User: The site on 1,3,4,6-tetrachloro-1,4-cyclohexadiene hydrolase poses a chemical problem: a binder has to satisfy the polar backbone of a strand while covering the largely hydrophobic side chains around it. The starting design is a 65-residue minibinder.

Target sequence: MTTSFRDKKKFSTVHGKQMAYIEEGTGDPIVFLHGNPMSSYLWRNVMPHLAGKGRLIAPDLIGMGDSDKLDNSGPDSYTFVEHRKYLFALLEQLGVTDNVTLVIHDWGSGLGFHWAHTHPGAVKGIAFMEAIVETRDS

Starting binder: MMTKEEIKEYFDKLNMNYEFIRHEETGSIAGLASKKKNKNDTSPPKLVFAPYLKDGELKLEVLDR

How are the candidates judged?

Advisor: Each is compared with the running best, initially the starting design. All structures and binding outcomes here are computed from modelled interfaces, and none is measured.

User: What is the expected effect of binder edit Leu60→Asn?

Advisor: Binding is expected to stay about the same, so Leu60 remains. On the binder's fourth strand, leucine touches target Val46 and His49, while asparagine keeps only His49. A new salt bridge between binder Glu57 and target Arg44 may offset the lost packing.

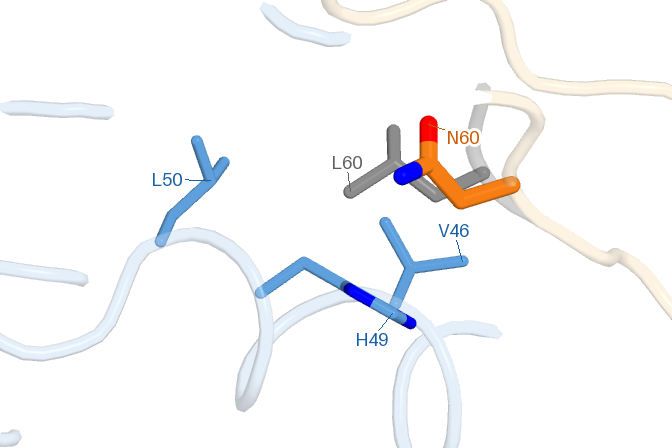
Leu60→Asn, with the old side chain gray, the new one orange, and target Val46, His49 and Leu50 blue. Only one of the repeated predictions is pictured each time, with dashes for its possible hydrogen bonds; the text goes by what most predictions agree on, which may be fewer bonds.

User: Give a verdict on Gly31→Glu: tighter, looser or the same?

Advisor: Far looser, by prediction. Gly31, on the binder's second strand, forms a backbone hydrogen bond with target Phe128. The candidate has no reliable placement, so the cause is uncertain, but the paired strands may leave no room for a charged side chain.

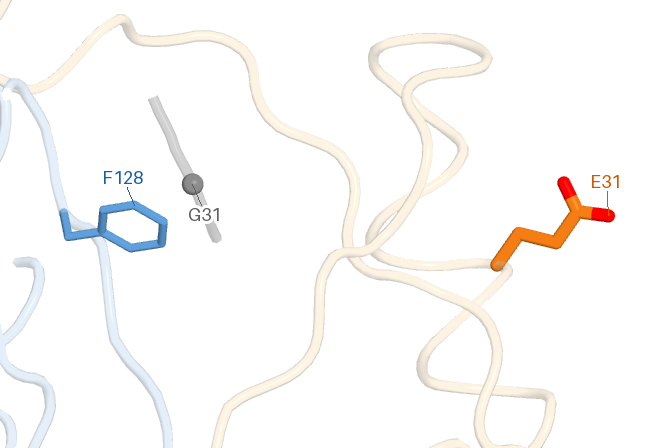
Gly31→Glu laid onto the earlier design's pose, beside target Phe128.

User: Any binding benefit from Leu58→Ile?

Advisor: Yes, a predicted benefit, and this becomes the running best. Leucine on the fourth strand sits against target Leu42, Trp43, Val46 and Met129. Isoleucine keeps them all and adds target His105. It is similarly hydrophobic but branches nearer the backbone, a shape that probably suits this pocket better.

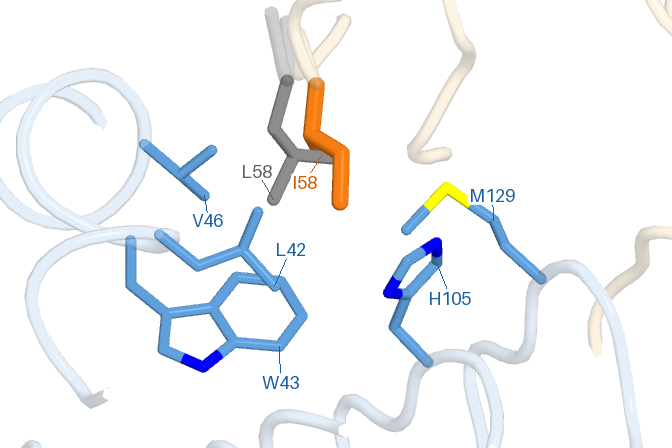
Leu58→Ile among target Leu42, Trp43, Val46, His105 and Met129.

User: Would Lys13→Glu make a stronger or a weaker candidate?

Advisor: Neither; predicted binding is about equivalent, and Lys13 stays. This lysine on the binder's helix has no lasting target contact, and glutamate only grazes target His117. The position seems too peripheral for a charge reversal to matter.

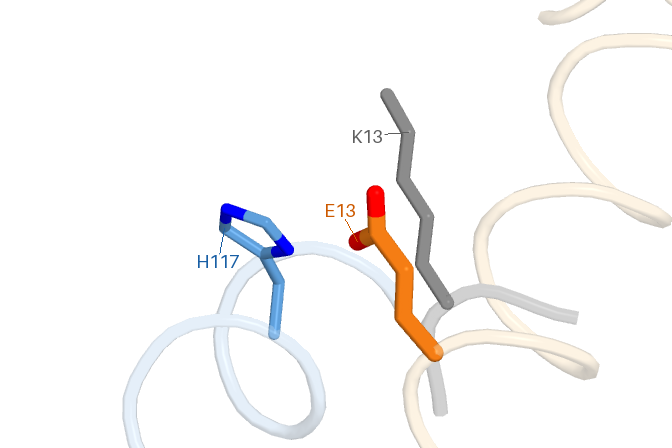
Lys13→Glu near target His117.

User: Describe the binding consequence of Ala33→Ile in brief.

Advisor: A large predicted decline. Ala33, on the second strand, pairs its backbone with target Ile126, and with isoleucine no dependable complex emerges. A branched side chain may crowd a space that accommodates alanine's methyl group.

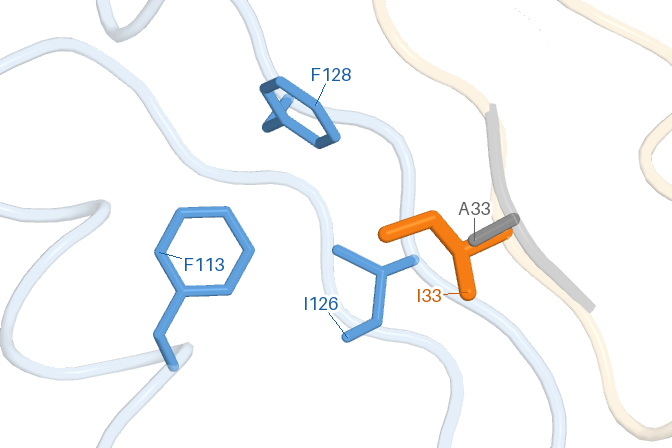
Ala33→Ile with target Phe113, Ile126 and Phe128.

User: Should Ser34→Asn go into an affinity-maturation round?

Advisor: It is optional, as modelled binding seems unaffected, and it is not carried forward. Both residues only brush target Lys124 and Gly125. Side chains alternate sides along a strand, so this one probably faces more open space than binder Ala33 does.

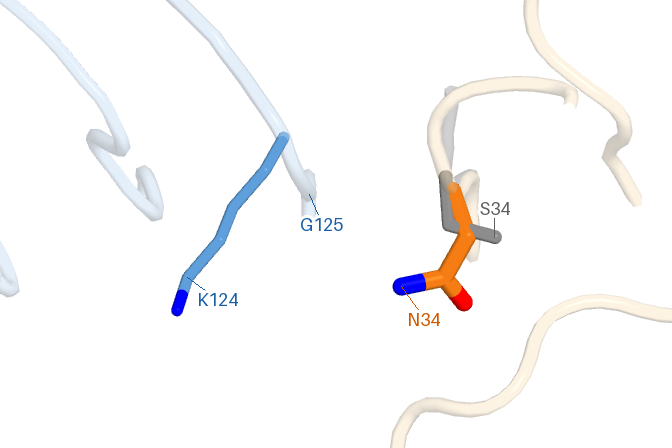
Ser34→Asn beside target Lys124 and Gly125.

User: What is the expected effect of Met1→Ala, Tyr52→Met and Ile58→Gln together?

Advisor: They are expected to diminish binding greatly. In the running best, terminal Met1 touches target Glu130, third-strand Tyr52 skims target Met129, and Ile58 fills the pocket by target Trp43. The candidate cannot be placed with confidence. Burying polar glutamine is a plausible cause, but no edit is tested alone.

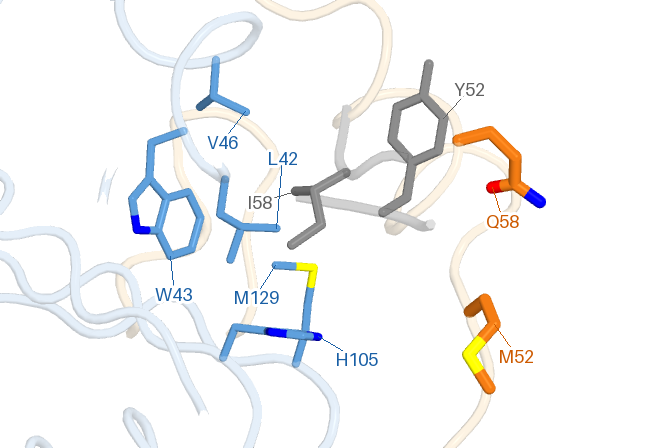
Ile58→Gln and Tyr52→Met laid onto the earlier design's pose, with target Leu42, Trp43, Val46, His105 and Met129.

User: Tighter, looser or the same with Met16→Ser, Leu32→Phe and Leu53→His?

Advisor: Much looser, as computed. On the binder's strands, Met16 covers target Val123, Gly125 and Ile126, Leu32 meets target Ala127, and Leu53 hardly reaches target Glu130. Serine might give up packing and phenylalanine might crowd the interface, but without a trustworthy structure or separate edits the blame stays unassigned.

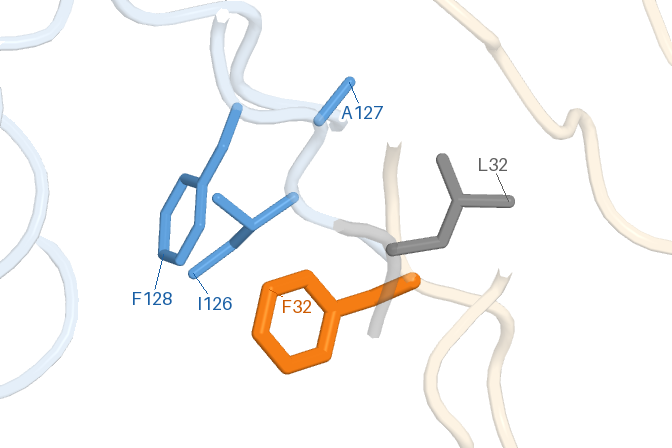
Leu32→Phe with target Ile126, Ala127 and Phe128.

User: Any benefit from Met2→Leu, Ile29→Arg and Val62→Ile?

Advisor: Yes, a large predicted benefit, and all three join Ile58 in the running best. In the opening loop, Leu2 has less side-chain packing than methionine, but keeps target Phe113 and the backbone hydrogen bond to target Ala131, and adds another to Val133. On the second strand, Arg29 trades a backbone bond with target Glu130 for a salt bridge to target Glu134, which binder Lys4 now also engages. Fourth-strand position 62 has no steady contact either way. The added backbone and charge pairing may explain the gain, though no single edit can be credited.

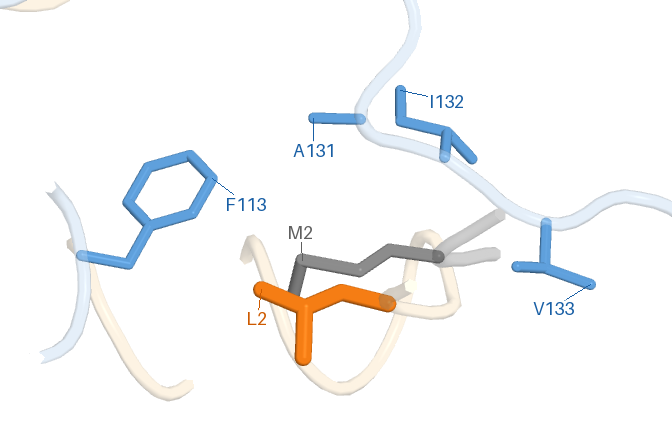
Met2→Leu with target Phe113, Ala131, Ile132 and Val133.

User: Is the Ala30→Glu candidate stronger or weaker?

Advisor: Far weaker, the prediction suggests. Second-strand alanine lightly touches target Phe128 and Met129. Glutamate lies against Met129, while binder Lys4 loses its salt bridge and binder Met16 loses some packing. Drawing a carboxylate out of water and against methionine probably costs more than the contact returns.

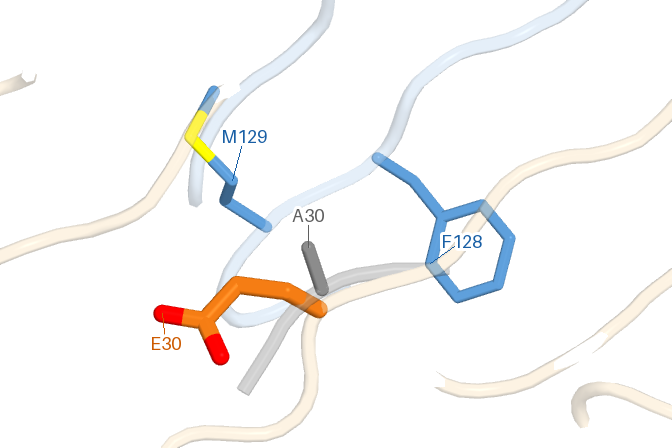
Ala30→Glu beside target Phe128 and Met129.

User: What follows from Pro51→Lys?

Advisor: A steep decline in computed binding. Proline on the third strand rests on target Ala127 and Met129, whereas lysine finds no stable partner. A compact nonpolar ring seems to suit this patch better than a long charged chain, despite new contacts from nearby binder residues.

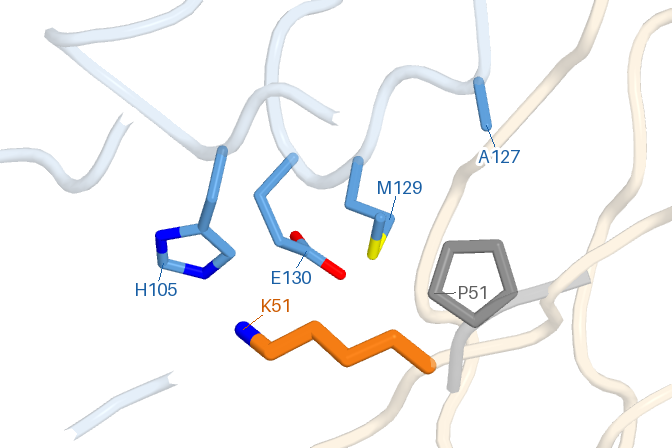
Pro51→Lys with target His105, Ala127, Met129 and Glu130.

User: Does Tyr10→Leu belong in a maturation round?

Advisor: Yes; it is predicted to boost binding, and it enters the running best. From the binder's helix, both residues contact target Phe113 and His117, though leucine gives up tyrosine's hydrogen bond to the Phe113 backbone. Binder Lys35 shifts its hydrogen bond from target Gly121 to Pro120, and binder Lys4 loses its salt bridge. Leucine may fit more easily, but the contacts do not clearly explain the gain.

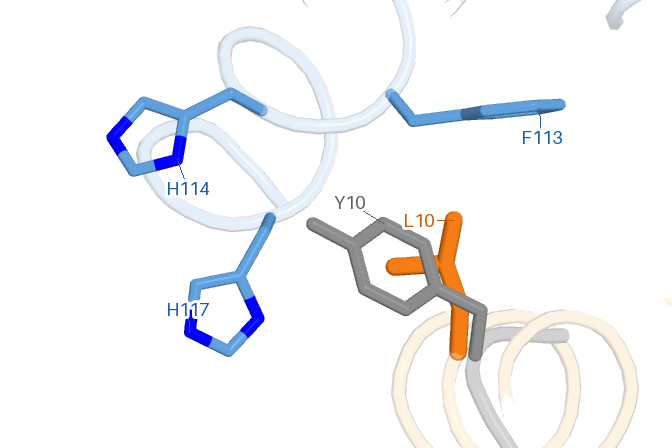
Tyr10→Leu with target Phe113, His114 and His117.

User: What effect is expected from Leu60→Val?

Advisor: Essentially none on predicted binding, so leucine stays. In the running best it reaches target Val46, His49 and Leu50. The shorter valine drops only Leu50, a contact that appears dispensable.

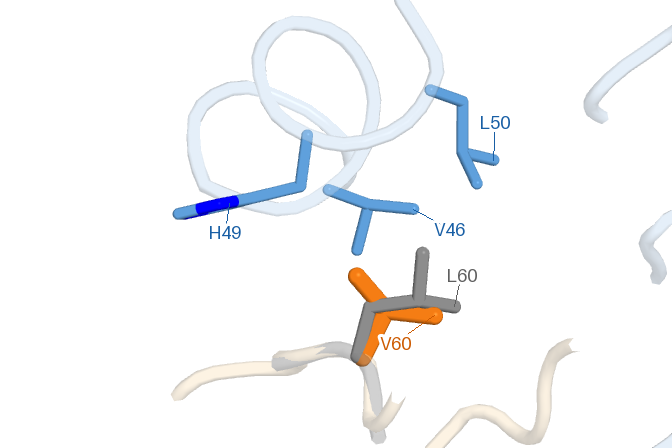
Leu60→Val facing target Val46, His49 and Leu50.

User: And the verdict on Leu60→Thr?

Advisor: About the same, as modelled, and the running best is unchanged. Threonine also keeps target Val46 and His49 while losing Leu50. Together with asparagine, it suggests a partly exposed position where polar groups can still reach water.

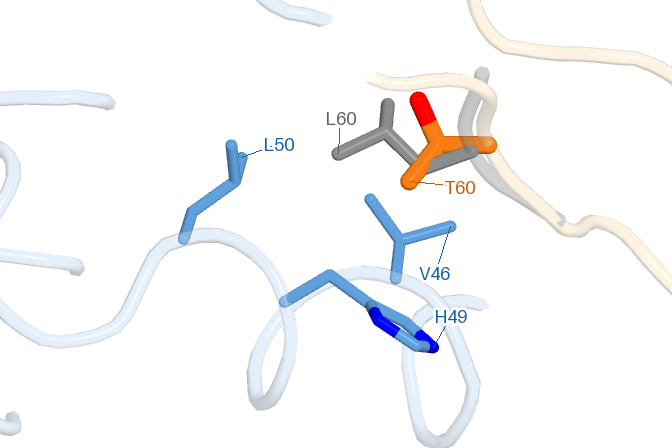
Leu60→Thr facing target Val46, His49 and Leu50.

User: Any binding benefit from Lys4→Asp?

Advisor: None. It is a major predicted liability. Lysine, early in the binder's helix, leans on target Ile132. Aspartate loses that contact, and binder Leu2 loses its backbone bonds to target Ala131 and Val133. Aspartate lacks lysine's long hydrocarbon stem and may also be repelled by target Glu134.

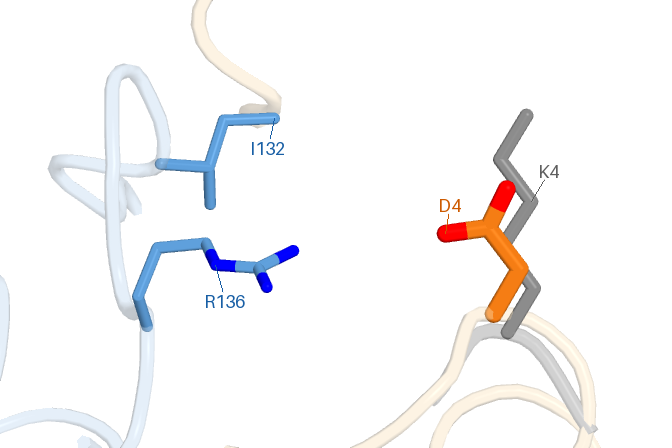
Lys4→Asp with target Ile132 and Arg136.

User: Would Leu47→Ile bind more strongly or more weakly?

Advisor: Neither, as far as the prediction shows, so Leu47 stays. This loop residue keeps target Gly125 and exchanges Ala127 for Ile126, apparently an even trade of hydrophobic contact.

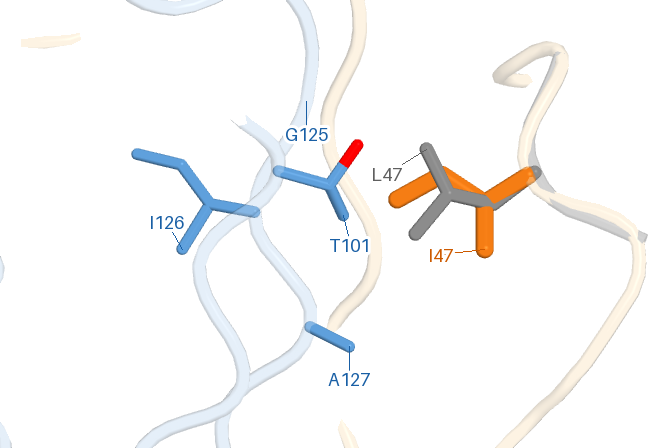
Leu47→Ile with target Thr101, Gly125, Ile126 and Ala127.

User: Sum up the consequence of Ala33→Tyr.

Advisor: A sharp predicted decline. The backbone bond to target Ile126 survives and the ring adds contact with target Phe128, but binder Leu2 loses its backbone bonds to target Ala131 and Val133. As with isoleucine, bulk is the likely problem: accommodating it may shift the binder at the expense of contacts elsewhere.

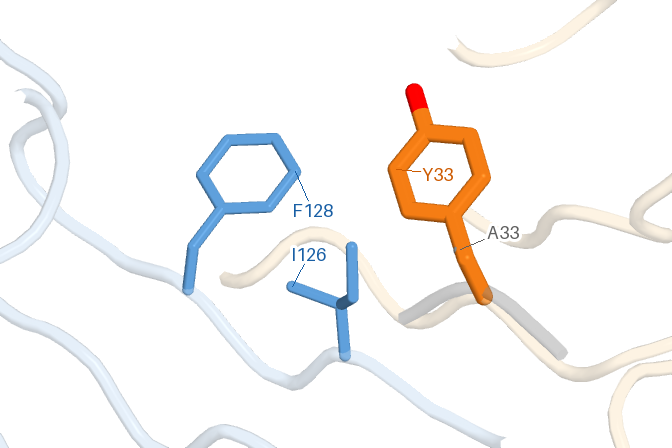
Ala33→Tyr beside target Ile126 and Phe128.

User: Should Leu60→Phe go into maturation?

Advisor: No; it is predicted to undermine binding severely. Phenylalanine keeps target Val46 but loses His49 and Leu50. Smaller replacements shed contacts harmlessly, so the likelier cause is a rigid ring that fits poorly against this target helix.

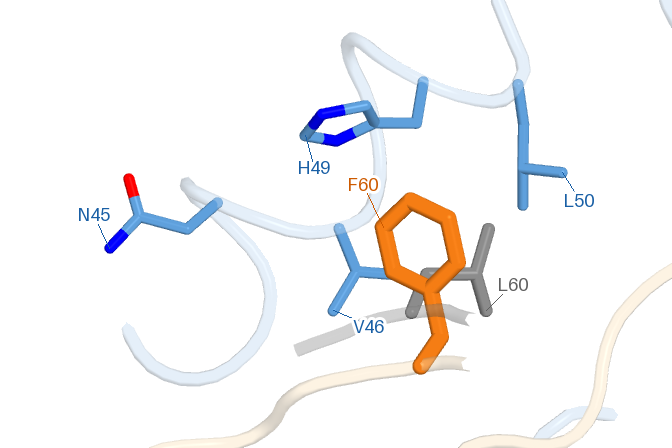
Leu60→Phe with target Asn45, Val46, His49 and Leu50.

User: What is the expected effect of Leu14→Ala, Leu32→Phe and Lys35→Gln?

Advisor: They are expected to weaken binding greatly. Leu14, on the binder's helix, contacts target Ala116 and Pro120. On the second strand, Leu32 touches target Ala127, and Lys35 hydrogen-bonds to the backbone of target Pro120 and Lys124. The candidate yields no credible bound arrangement. Leu32→Phe appears in both this and an earlier unfavorable combination, which makes it suspect without isolating it.

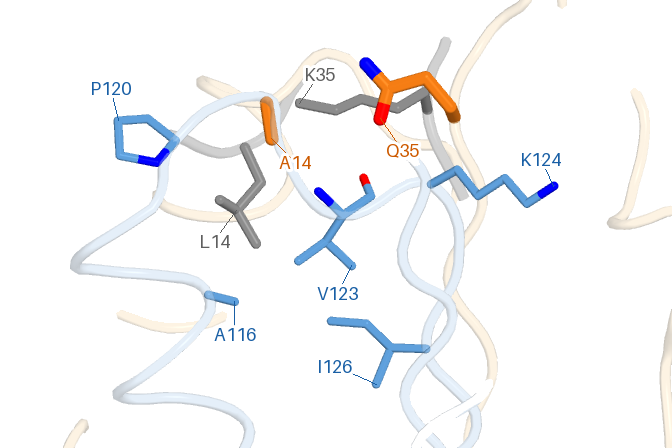
Lys35→Gln and Leu14→Ala with target Ala116, Pro120, Val123, Lys124 and Ile126.

User: Which candidate ranks highest overall?

Advisor: The one carrying Met2→Leu, Tyr10→Leu, Ile29→Arg, Leu58→Ile and Val62→Ile. It is predicted to bind far better than the start, and its interface is modelled with confidence.

Final binder: MLTKEEIKELFDKLNMNYEFIRHEETGSRAGLASKKKNKNDTSPPKLVFAPYLKDGEIKLEILDR

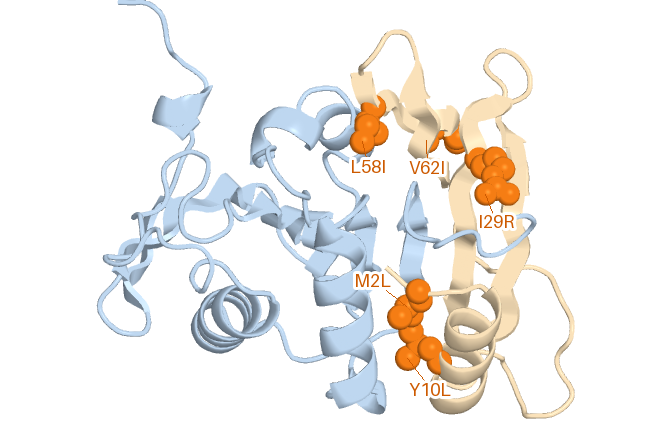
The whole final complex, with the target pale blue, the binder pale orange, and side chains that differ from the start as orange spheres.

User: What does this target want from a binder?

Advisor: The predictions favor backbone pairing flanked by closely fitted hydrophobic side chains. Binder Gly31, Ala33 and Lys35 pair with target Phe128, Ile126 and Lys124, and binder Leu2 with target Ala131 and Val133. Small residues are preferred at binder positions 30, 31 and 33.

On one flank, binder Ile7, Leu10, Phe11 and Leu14 cover the target helix bearing Phe113, with leucine favored over tyrosine at 10. On the other, binder Ile58 fills the pocket by target Trp43, Phe49 meets target Leu50 and Val103, and compact Pro51 covers target Ala127 and Met129. Near target Ile132 and Glu134, the predictions favor keeping binder Lys4, while Arg29 has support only as part of a combination.

Binder positions 13, 34 and 47 tolerate the edits tried, and 60 accepts modestly sized side chains, polar or not. The predictions argue against acidic residues at 4, 30 and 31, lysine at 51, bulk at 33 and phenylalanine at 60.